A site made largely of helices, with hydrophobic side chains set among lysines, arginines and acids, poses a double problem: a binder has to cover the greasy surface without leaving buried charges unpaired. Here the target is the flagellar protein FliT from Bacillota, and the binder is an antibody Fv. Every structure and every shift in binding below comes from computation, not experiment.

Target sequence: MENEKVEYLINMINDMDIKDKLRLAICMSQSKWSGLIYNTKENYEKFDAMLKEVDEEYRTTLINFAKYKLVMFAMAKLMEMETTEQNKVALYLFNSIN

Starting binder: VH: QVQLQESGPGLVKPSETLSLTCTVSGGSIISRFFYWGWIRQPPGKGLEWIGSIYYNGITNYNPSLKSRVTISVDTSKNQFSLKMNSMTAADTAVYYCARQVQLFSEDPDLVFLSYFNYWGQGTLVTVSS VL: QSALTQPPSVSGAPGQRVAISCTGSSADIIKLSGAHWYQQLPRTAPKLLIYGNNKRASGVPDRFSGSQSGTSASLVITGLQPEDEADYFCQSFDVLLNADVFGTGTKVTVL

Heavy- and light-chain residues carry the prefixes H: and L:, while target residues have none. Numbering runs sequentially along each chain and follows no antibody scheme. At the start, CDR-H3 makes most of the contacts, with H:F104 lying against R23, C27, N64, Y68 and M72. Each step is compared with the baseline, the best design so far.

Is the variant with H:E106P, H:P108H and H:D109E going to bind the target worse?

Prediction: yes, worse. In the baseline, these CDR-H3 residues make backbone hydrogen bonds to K67, R23 and K19 respectively, and H:D109 also forms a salt bridge with K19. Moving a proline may reshape the loop, but the variant has no reliable pose to show it.

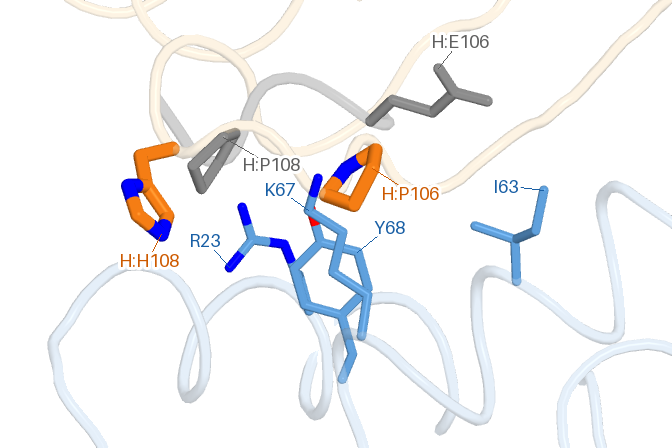
H:P108H and H:E106P near R23, K67 and Y68, overlaid on the baseline pose, with old side chains gray, new ones orange and target residues blue. The close-ups each come from a single predicted structure, whose polar contacts are dashed; a bond that most other predictions lack is treated as absent in the text.

Say we engineer in H:F34V, H:D109S and L:L32F. Gain, loss, or no real change in binding?

Prediction: loss. Valine shortens the CDR-H1 side chain resting on E57, serine removes the charge paired with K19, and phenylalanine enlarges a CDR-L1 residue that only grazes K19 and L22. Any of these could matter, and the model finds no clear placement.

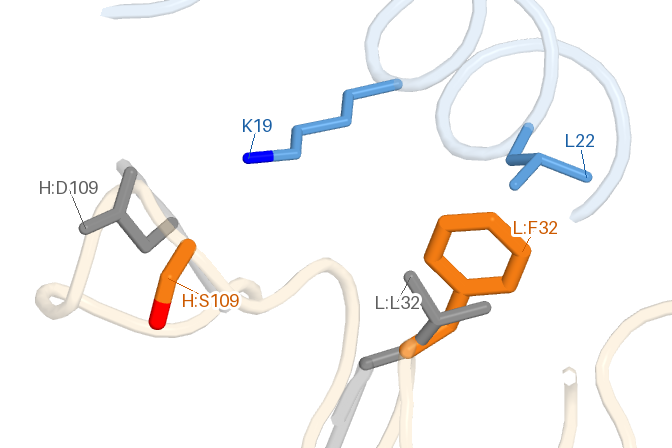
L:L32F and H:D109S, shown with K19 and L22.

What is your verdict on H:R32Y, H:F33H and H:S105I: a help, a hindrance, or neither?

Prediction: a hindrance. The CDR-H1 residues H:R32 and H:F33 merely brush G35 and T61, while H:S105 hydrogen-bonds to Y68 through its backbone. A bulky, branched isoleucine might strain that part of CDR-H3, though the new contacts are uncertain.

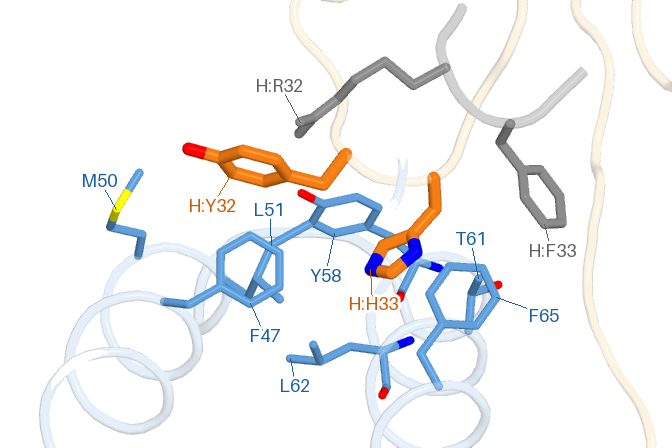
H:F33H and H:R32Y, with target residues including F47, M50, Y58 and T61.

Does binding get worse or better with H:R32L, L:L96M and L:N98D?

Prediction: worse, most likely. H:R32 and L:L96 sit at the fringe, near G35 and L22, but L:N98 in CDR-L3 rests on Q30 and hydrogen-bonds to it. Aspartate lacks asparagine's side-chain donor, a possible cost that the unresolved pose cannot confirm.

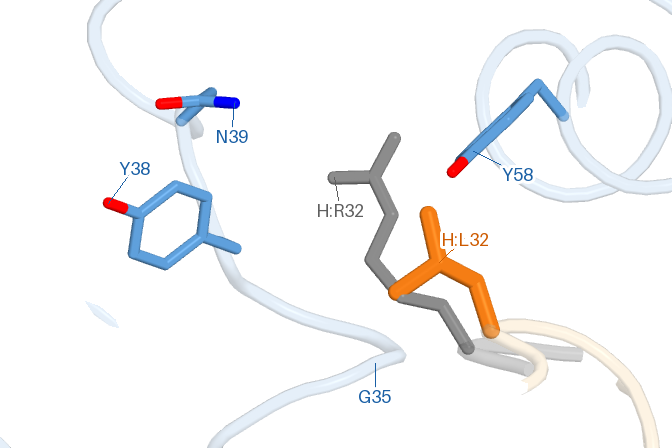
H:R32L overlaid on the baseline pose, with G35, Y38, N39 and Y58.

Which tag fits the variant with H:F33L, H:N56S and H:V111A: better, worse or tie?

Prediction: worse. H:F33 and the CDR-H2 residue H:N56 make only glancing contact with T61 and S34. H:V111, however, nestles against K19, L22 and R23, with a backbone hydrogen bond to R23. Alanine plausibly leaves a gap there, although no dependable complex emerges.

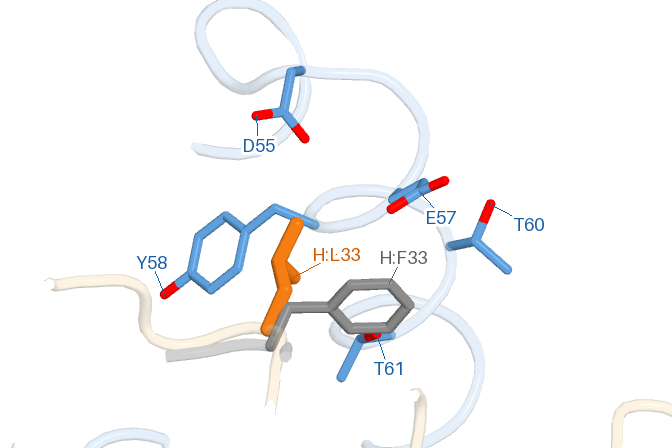
H:F33L, shown with D55, E57, Y58, T60 and T61.

What is the net effect of altering the baseline with H:F33H, H:F34I and L:N98D?

Prediction: a net loss in binding. H:F33 near T61 becomes more polar, the ring lying on E57 disappears, and the partner of Q30 gains a charge. The binder's position is again unclear. H:F33H and L:N98D have each appeared in another losing combination, but neither has been tested alone.

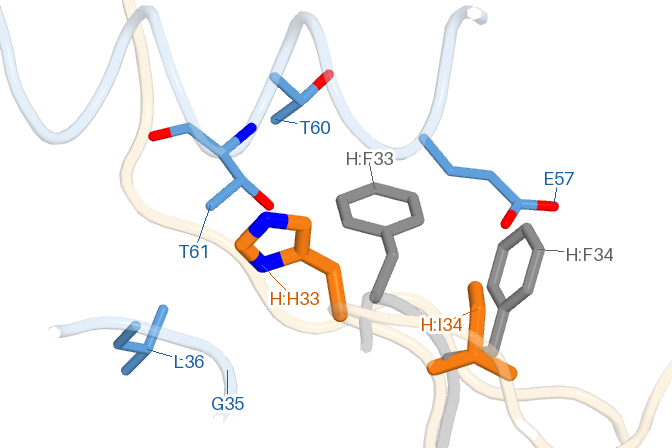
H:F33H and H:F34I overlaid on the baseline pose, with L36, E57 and T61 among the residues drawn.

Will the variant with H:R32P, H:I58N and H:D109E bind worse?

Prediction: no, about equally, so the baseline stays. Proline settles against hydrophobic F47 and M50, where arginine only skimmed G35. Asparagine in CDR-H2 gives up isoleucine's packing on S31, and H:L103 and H:F104 lose touch with T60 and N64, so gains and losses may cancel. H:E109 keeps both the backbone bond and the salt bridge to K19, hinting that the first step suffered from its other changes.

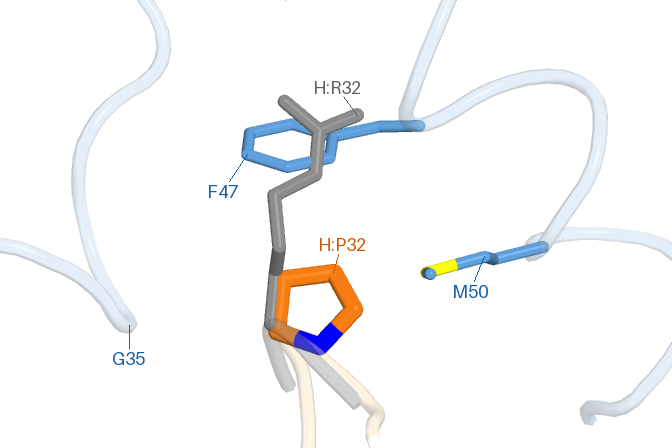
H:R32P with G35, F47 and M50, the old binder overlaid on the new pose.

Suppose we introduce H:F33R, L:V95F and L:N98S. Gain, loss, or no real change?

Prediction: loss. Arginine adds charge near T61, and serine shortens the side chain that reaches Q30. L:V95 in CDR-L3 fits against L22 and I26, where a phenyl ring could be too large. Without a trustworthy pose, these remain guesses.

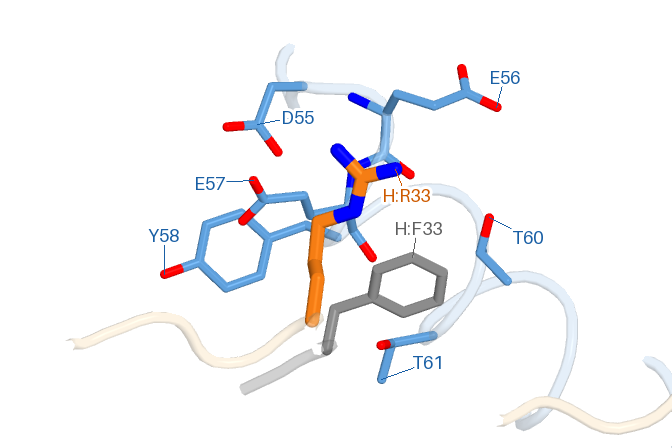
H:F33R overlaid on the baseline pose, with D55, E57, Y58 and T61 among the residues drawn.

Are H:R32L, H:L103Y and L:V95K together a help, a hindrance, or neither?

Prediction: a hindrance. Besides altering the fringe near G35, this step enlarges the CDR-H3 residue lying on T60 and replaces the valine beside L22 and I26 with lysine. Burying a charge against such hydrocarbon is usually costly, though the variant settles into no definite arrangement.

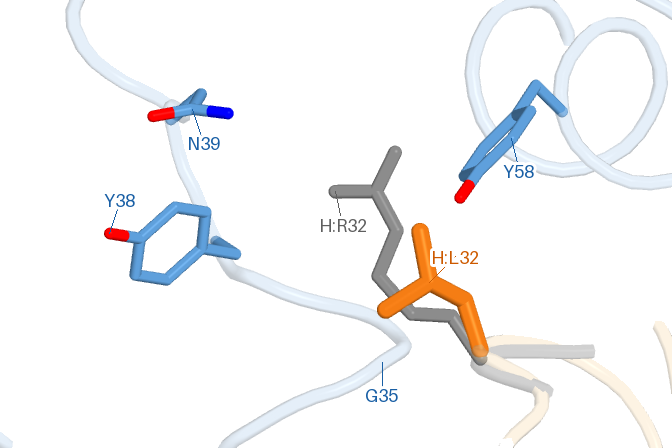
H:R32L near G35, Y38, N39 and Y58, overlaid on the baseline pose.

Can you tell whether binding gets worse or better with H:Y35I, H:I58V and H:F104Q?

Prediction: worse, most likely. H:Y35 leans on K32 and H:I58 on S31, and both become smaller. H:F104 loses the ring that spans the patch from R23 and C27 to Y68 and M72. Polar glutamine seems a poor substitute, but the change is not isolated and the resulting pose is in doubt.

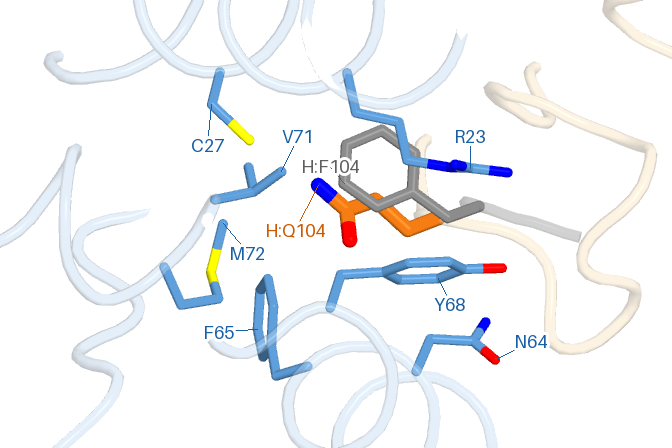
H:F104Q, with target residues including R23, C27, N64, F65, Y68 and M72.

How would you tag the variant with H:E106D, H:P108D and L:L96F: better, worse or tie?

Prediction: better, and it becomes the baseline. H:D106 trades a backbone bond to K67 for one to K19, forms a salt bridge with R23 and rests on Y68. H:D108 switches its backbone bond from R23 to K19, and L:F96 packs against L22, which leucine hardly reached. H:S105 and H:L110 gain backbone bonds to R23 and K19, while H:D109 loses its own to K19 and the packing on T60 and N64 lapses. Short acids plausibly suit this basic patch, though the larger ring may contribute too.

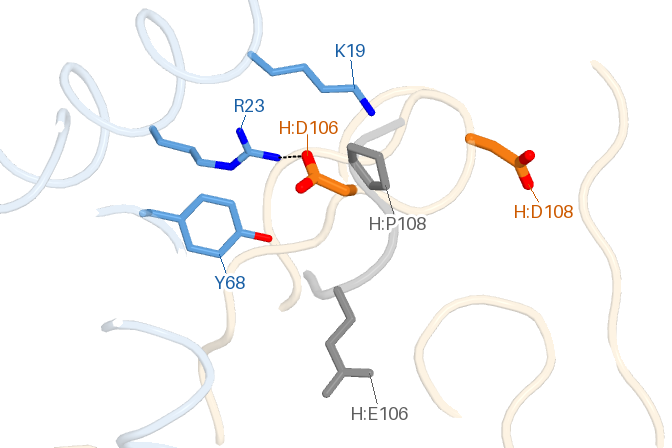
H:E106D and H:P108D with K19, R23 and Y68, the old binder overlaid on the new pose.

What is the net effect on binding of H:Y54F, H:D106N and L:V95A?

Prediction: a large net loss. H:Y54 in CDR-H2, at the edge of K32, loses its hydroxyl. Asparagine cannot keep the salt bridge from H:D106 to R23, and alanine offers I26 less surface than valine. The charge is a reasonable suspect, but there is no credible pose to check.

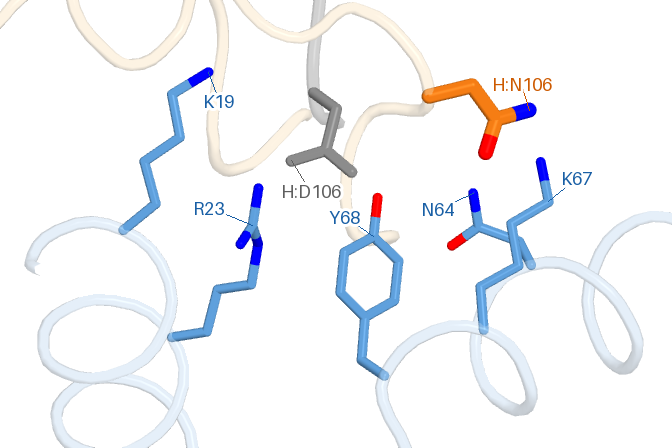
H:D106N overlaid on the baseline pose, with K19, R23, N64, K67 and Y68.

Is the variant with H:F34Y, H:Y35T and H:Y115W going to bind worse?

Prediction: no, far better, and all three changes are carried forward. The pose shifts. H:F34 lay on E57 and Y58, whereas H:Y34, with its added hydroxyl, hydrogen-bonds to D55, including its backbone. H:T35 only brushes K32, on which tyrosine packed. In CDR-H3, H:W115 stacks its larger side chain against Y58, where tyrosine had no lasting contact.

H:S31 and H:R32 also gain hydrogen bonds to E53, and H:R32 reaches A49. The price is H:F33's packing on T61, H:I58's on S31, and a salt bridge from H:R99 to E57. The benefit may lie in this whole rearrangement.

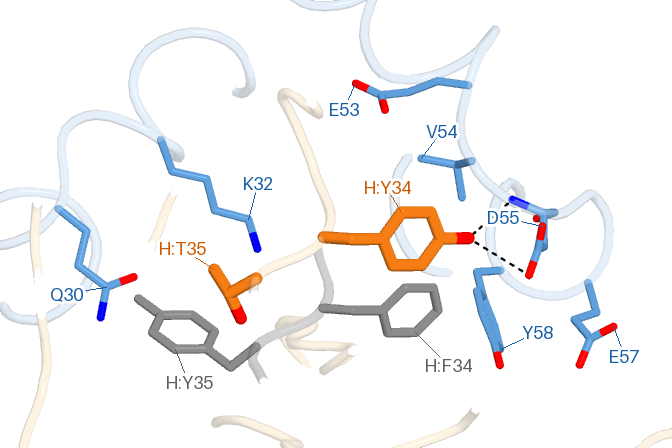
H:F34Y and H:Y35T, with target residues including K32, E53, D55, E57 and Y58.

Say we make H:T35Y, H:I58N and H:D108P. Gain, loss, or no real change?

Prediction: a large loss. Tyrosine regains K32 and hydrogen-bonds to Q30, and asparagine bonds to S31. But H:D108, which in the shifted pose forms a salt bridge with K67 and a hydrogen bond to Y68, becomes a proline that keeps only the backbone bond to R23. H:R32, H:L103 and H:F104 also come away from A49, Y58 and L36. The new peripheral bonds apparently cannot repay these losses.

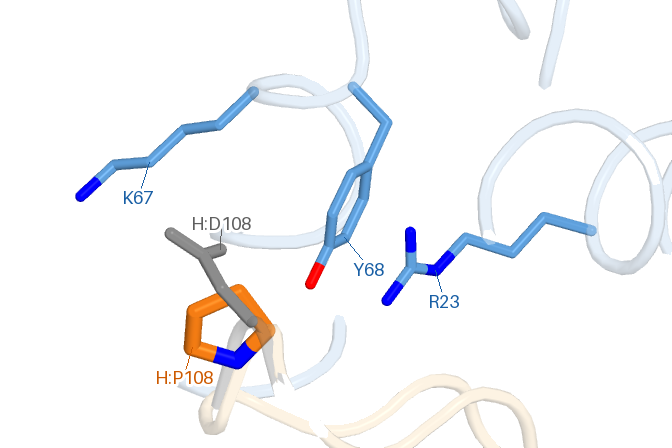
H:D108P, shown with R23, K67 and Y68.

And your verdict on H:R32S, H:D106P and H:W115Y: a help, a hindrance, or neither?

Prediction: a severe hindrance. H:S32 only grazes K32, giving up arginine's contacts with A49, M50 and E53. H:P106 keeps the backbone bond to K67 but loses aspartate's packing on T61 and N64 and its hydrogen bond to N64. H:Y115 falls short of Y58. The H:Y34 bond to D55 also goes, as do H:L103's contact with Y58 and H:F104's with L36, suggesting that these contacts support one another.

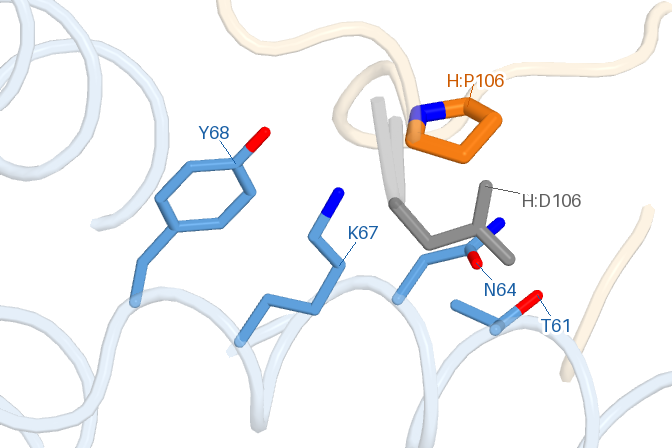
H:D106P, shown with T61, N64, K67 and Y68.

Does binding get worse or better with H:S31T, H:R32S and L:Y51D?

Prediction: better, most likely, and the changes are kept. H:T31 preserves the hydrogen bond to E53. This time H:S32 retains A49 and the backbone bond to E53, so serine alone probably does not explain the previous step. The framework residue L:D51 still touches Y58 and now hydrogen-bonds to it, but replaces tyrosine's bond to E57 with a nearby like charge. H:Q102 gains W33, while H:F33 leaves L62 and H:D109 loses its salt bridge with K19. These mixed contacts do not clearly explain the gain.

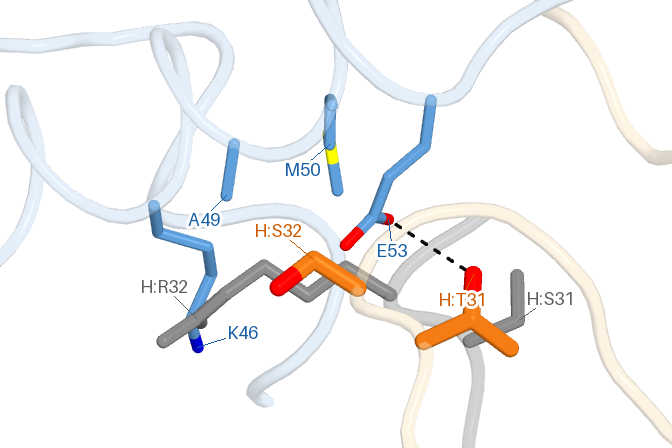
H:R32S and H:S31T, shown with K46, A49, M50 and E53.

That variant is the best overall, predicted to bind far better than the start, with a well-defined modelled interface. It carries H:S31T, H:R32S, H:F34Y, H:Y35T, H:E106D, H:P108D, H:Y115W, L:Y51D and L:L96F.

Final binder: VH: QVQLQESGPGLVKPSETLSLTCTVSGGSIITSFYTWGWIRQPPGKGLEWIGSIYYNGITNYNPSLKSRVTISVDTSKNQFSLKMNSMTAADTAVYYCARQVQLFSDDDDLVFLSWFNYWGQGTLVTVSS VL: QSALTQPPSVSGAPGQRVAISCTGSSADIIKLSGAHWYQQLPRTAPKLLIDGNNKRASGVPDRFSGSQSGTSASLVITGLQPEDEADYFCQSFDVFLNADVFGTGTKVTVL

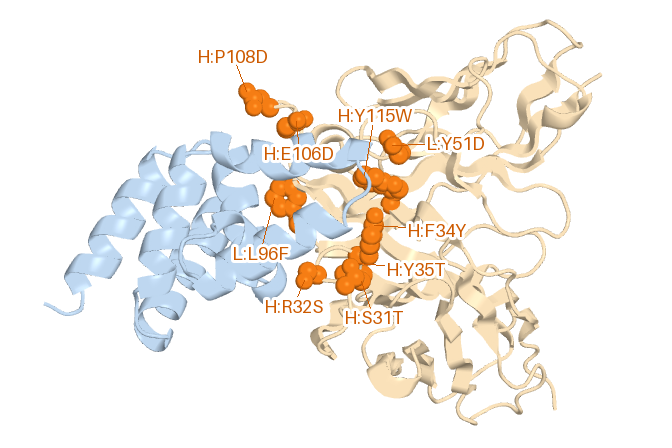
The final complex, with the target pale blue, the binder pale orange and side chains that differ from the start as orange spheres.

So what does this target want? The predictions favor a CDR-H3 with a hydrophobic center: an aromatic H:F104 against I26, C27, W33, L36 and F65, supported by H:L103, H:V111 and H:F112, and a large ring at H:W115 for Y58. Around it, they favor short acids, H:D106 facing N64 and H:D108 facing K67 and Y68. In CDR-H1, they favor hydrogen-bond donors, H:Y34 for D55 and H:T31 for E53, with a small H:T35 beside K32. Hydrophobic L:V95 and L:F96 cover L22.

They disfavor combinations that replace those acids with proline or asparagine, shrink or polarize the hydrophobic center, or make L:V95 smaller, bulkier or charged. Because the changes always come in groups, these are preferences for combinations, and no single residue's share is established.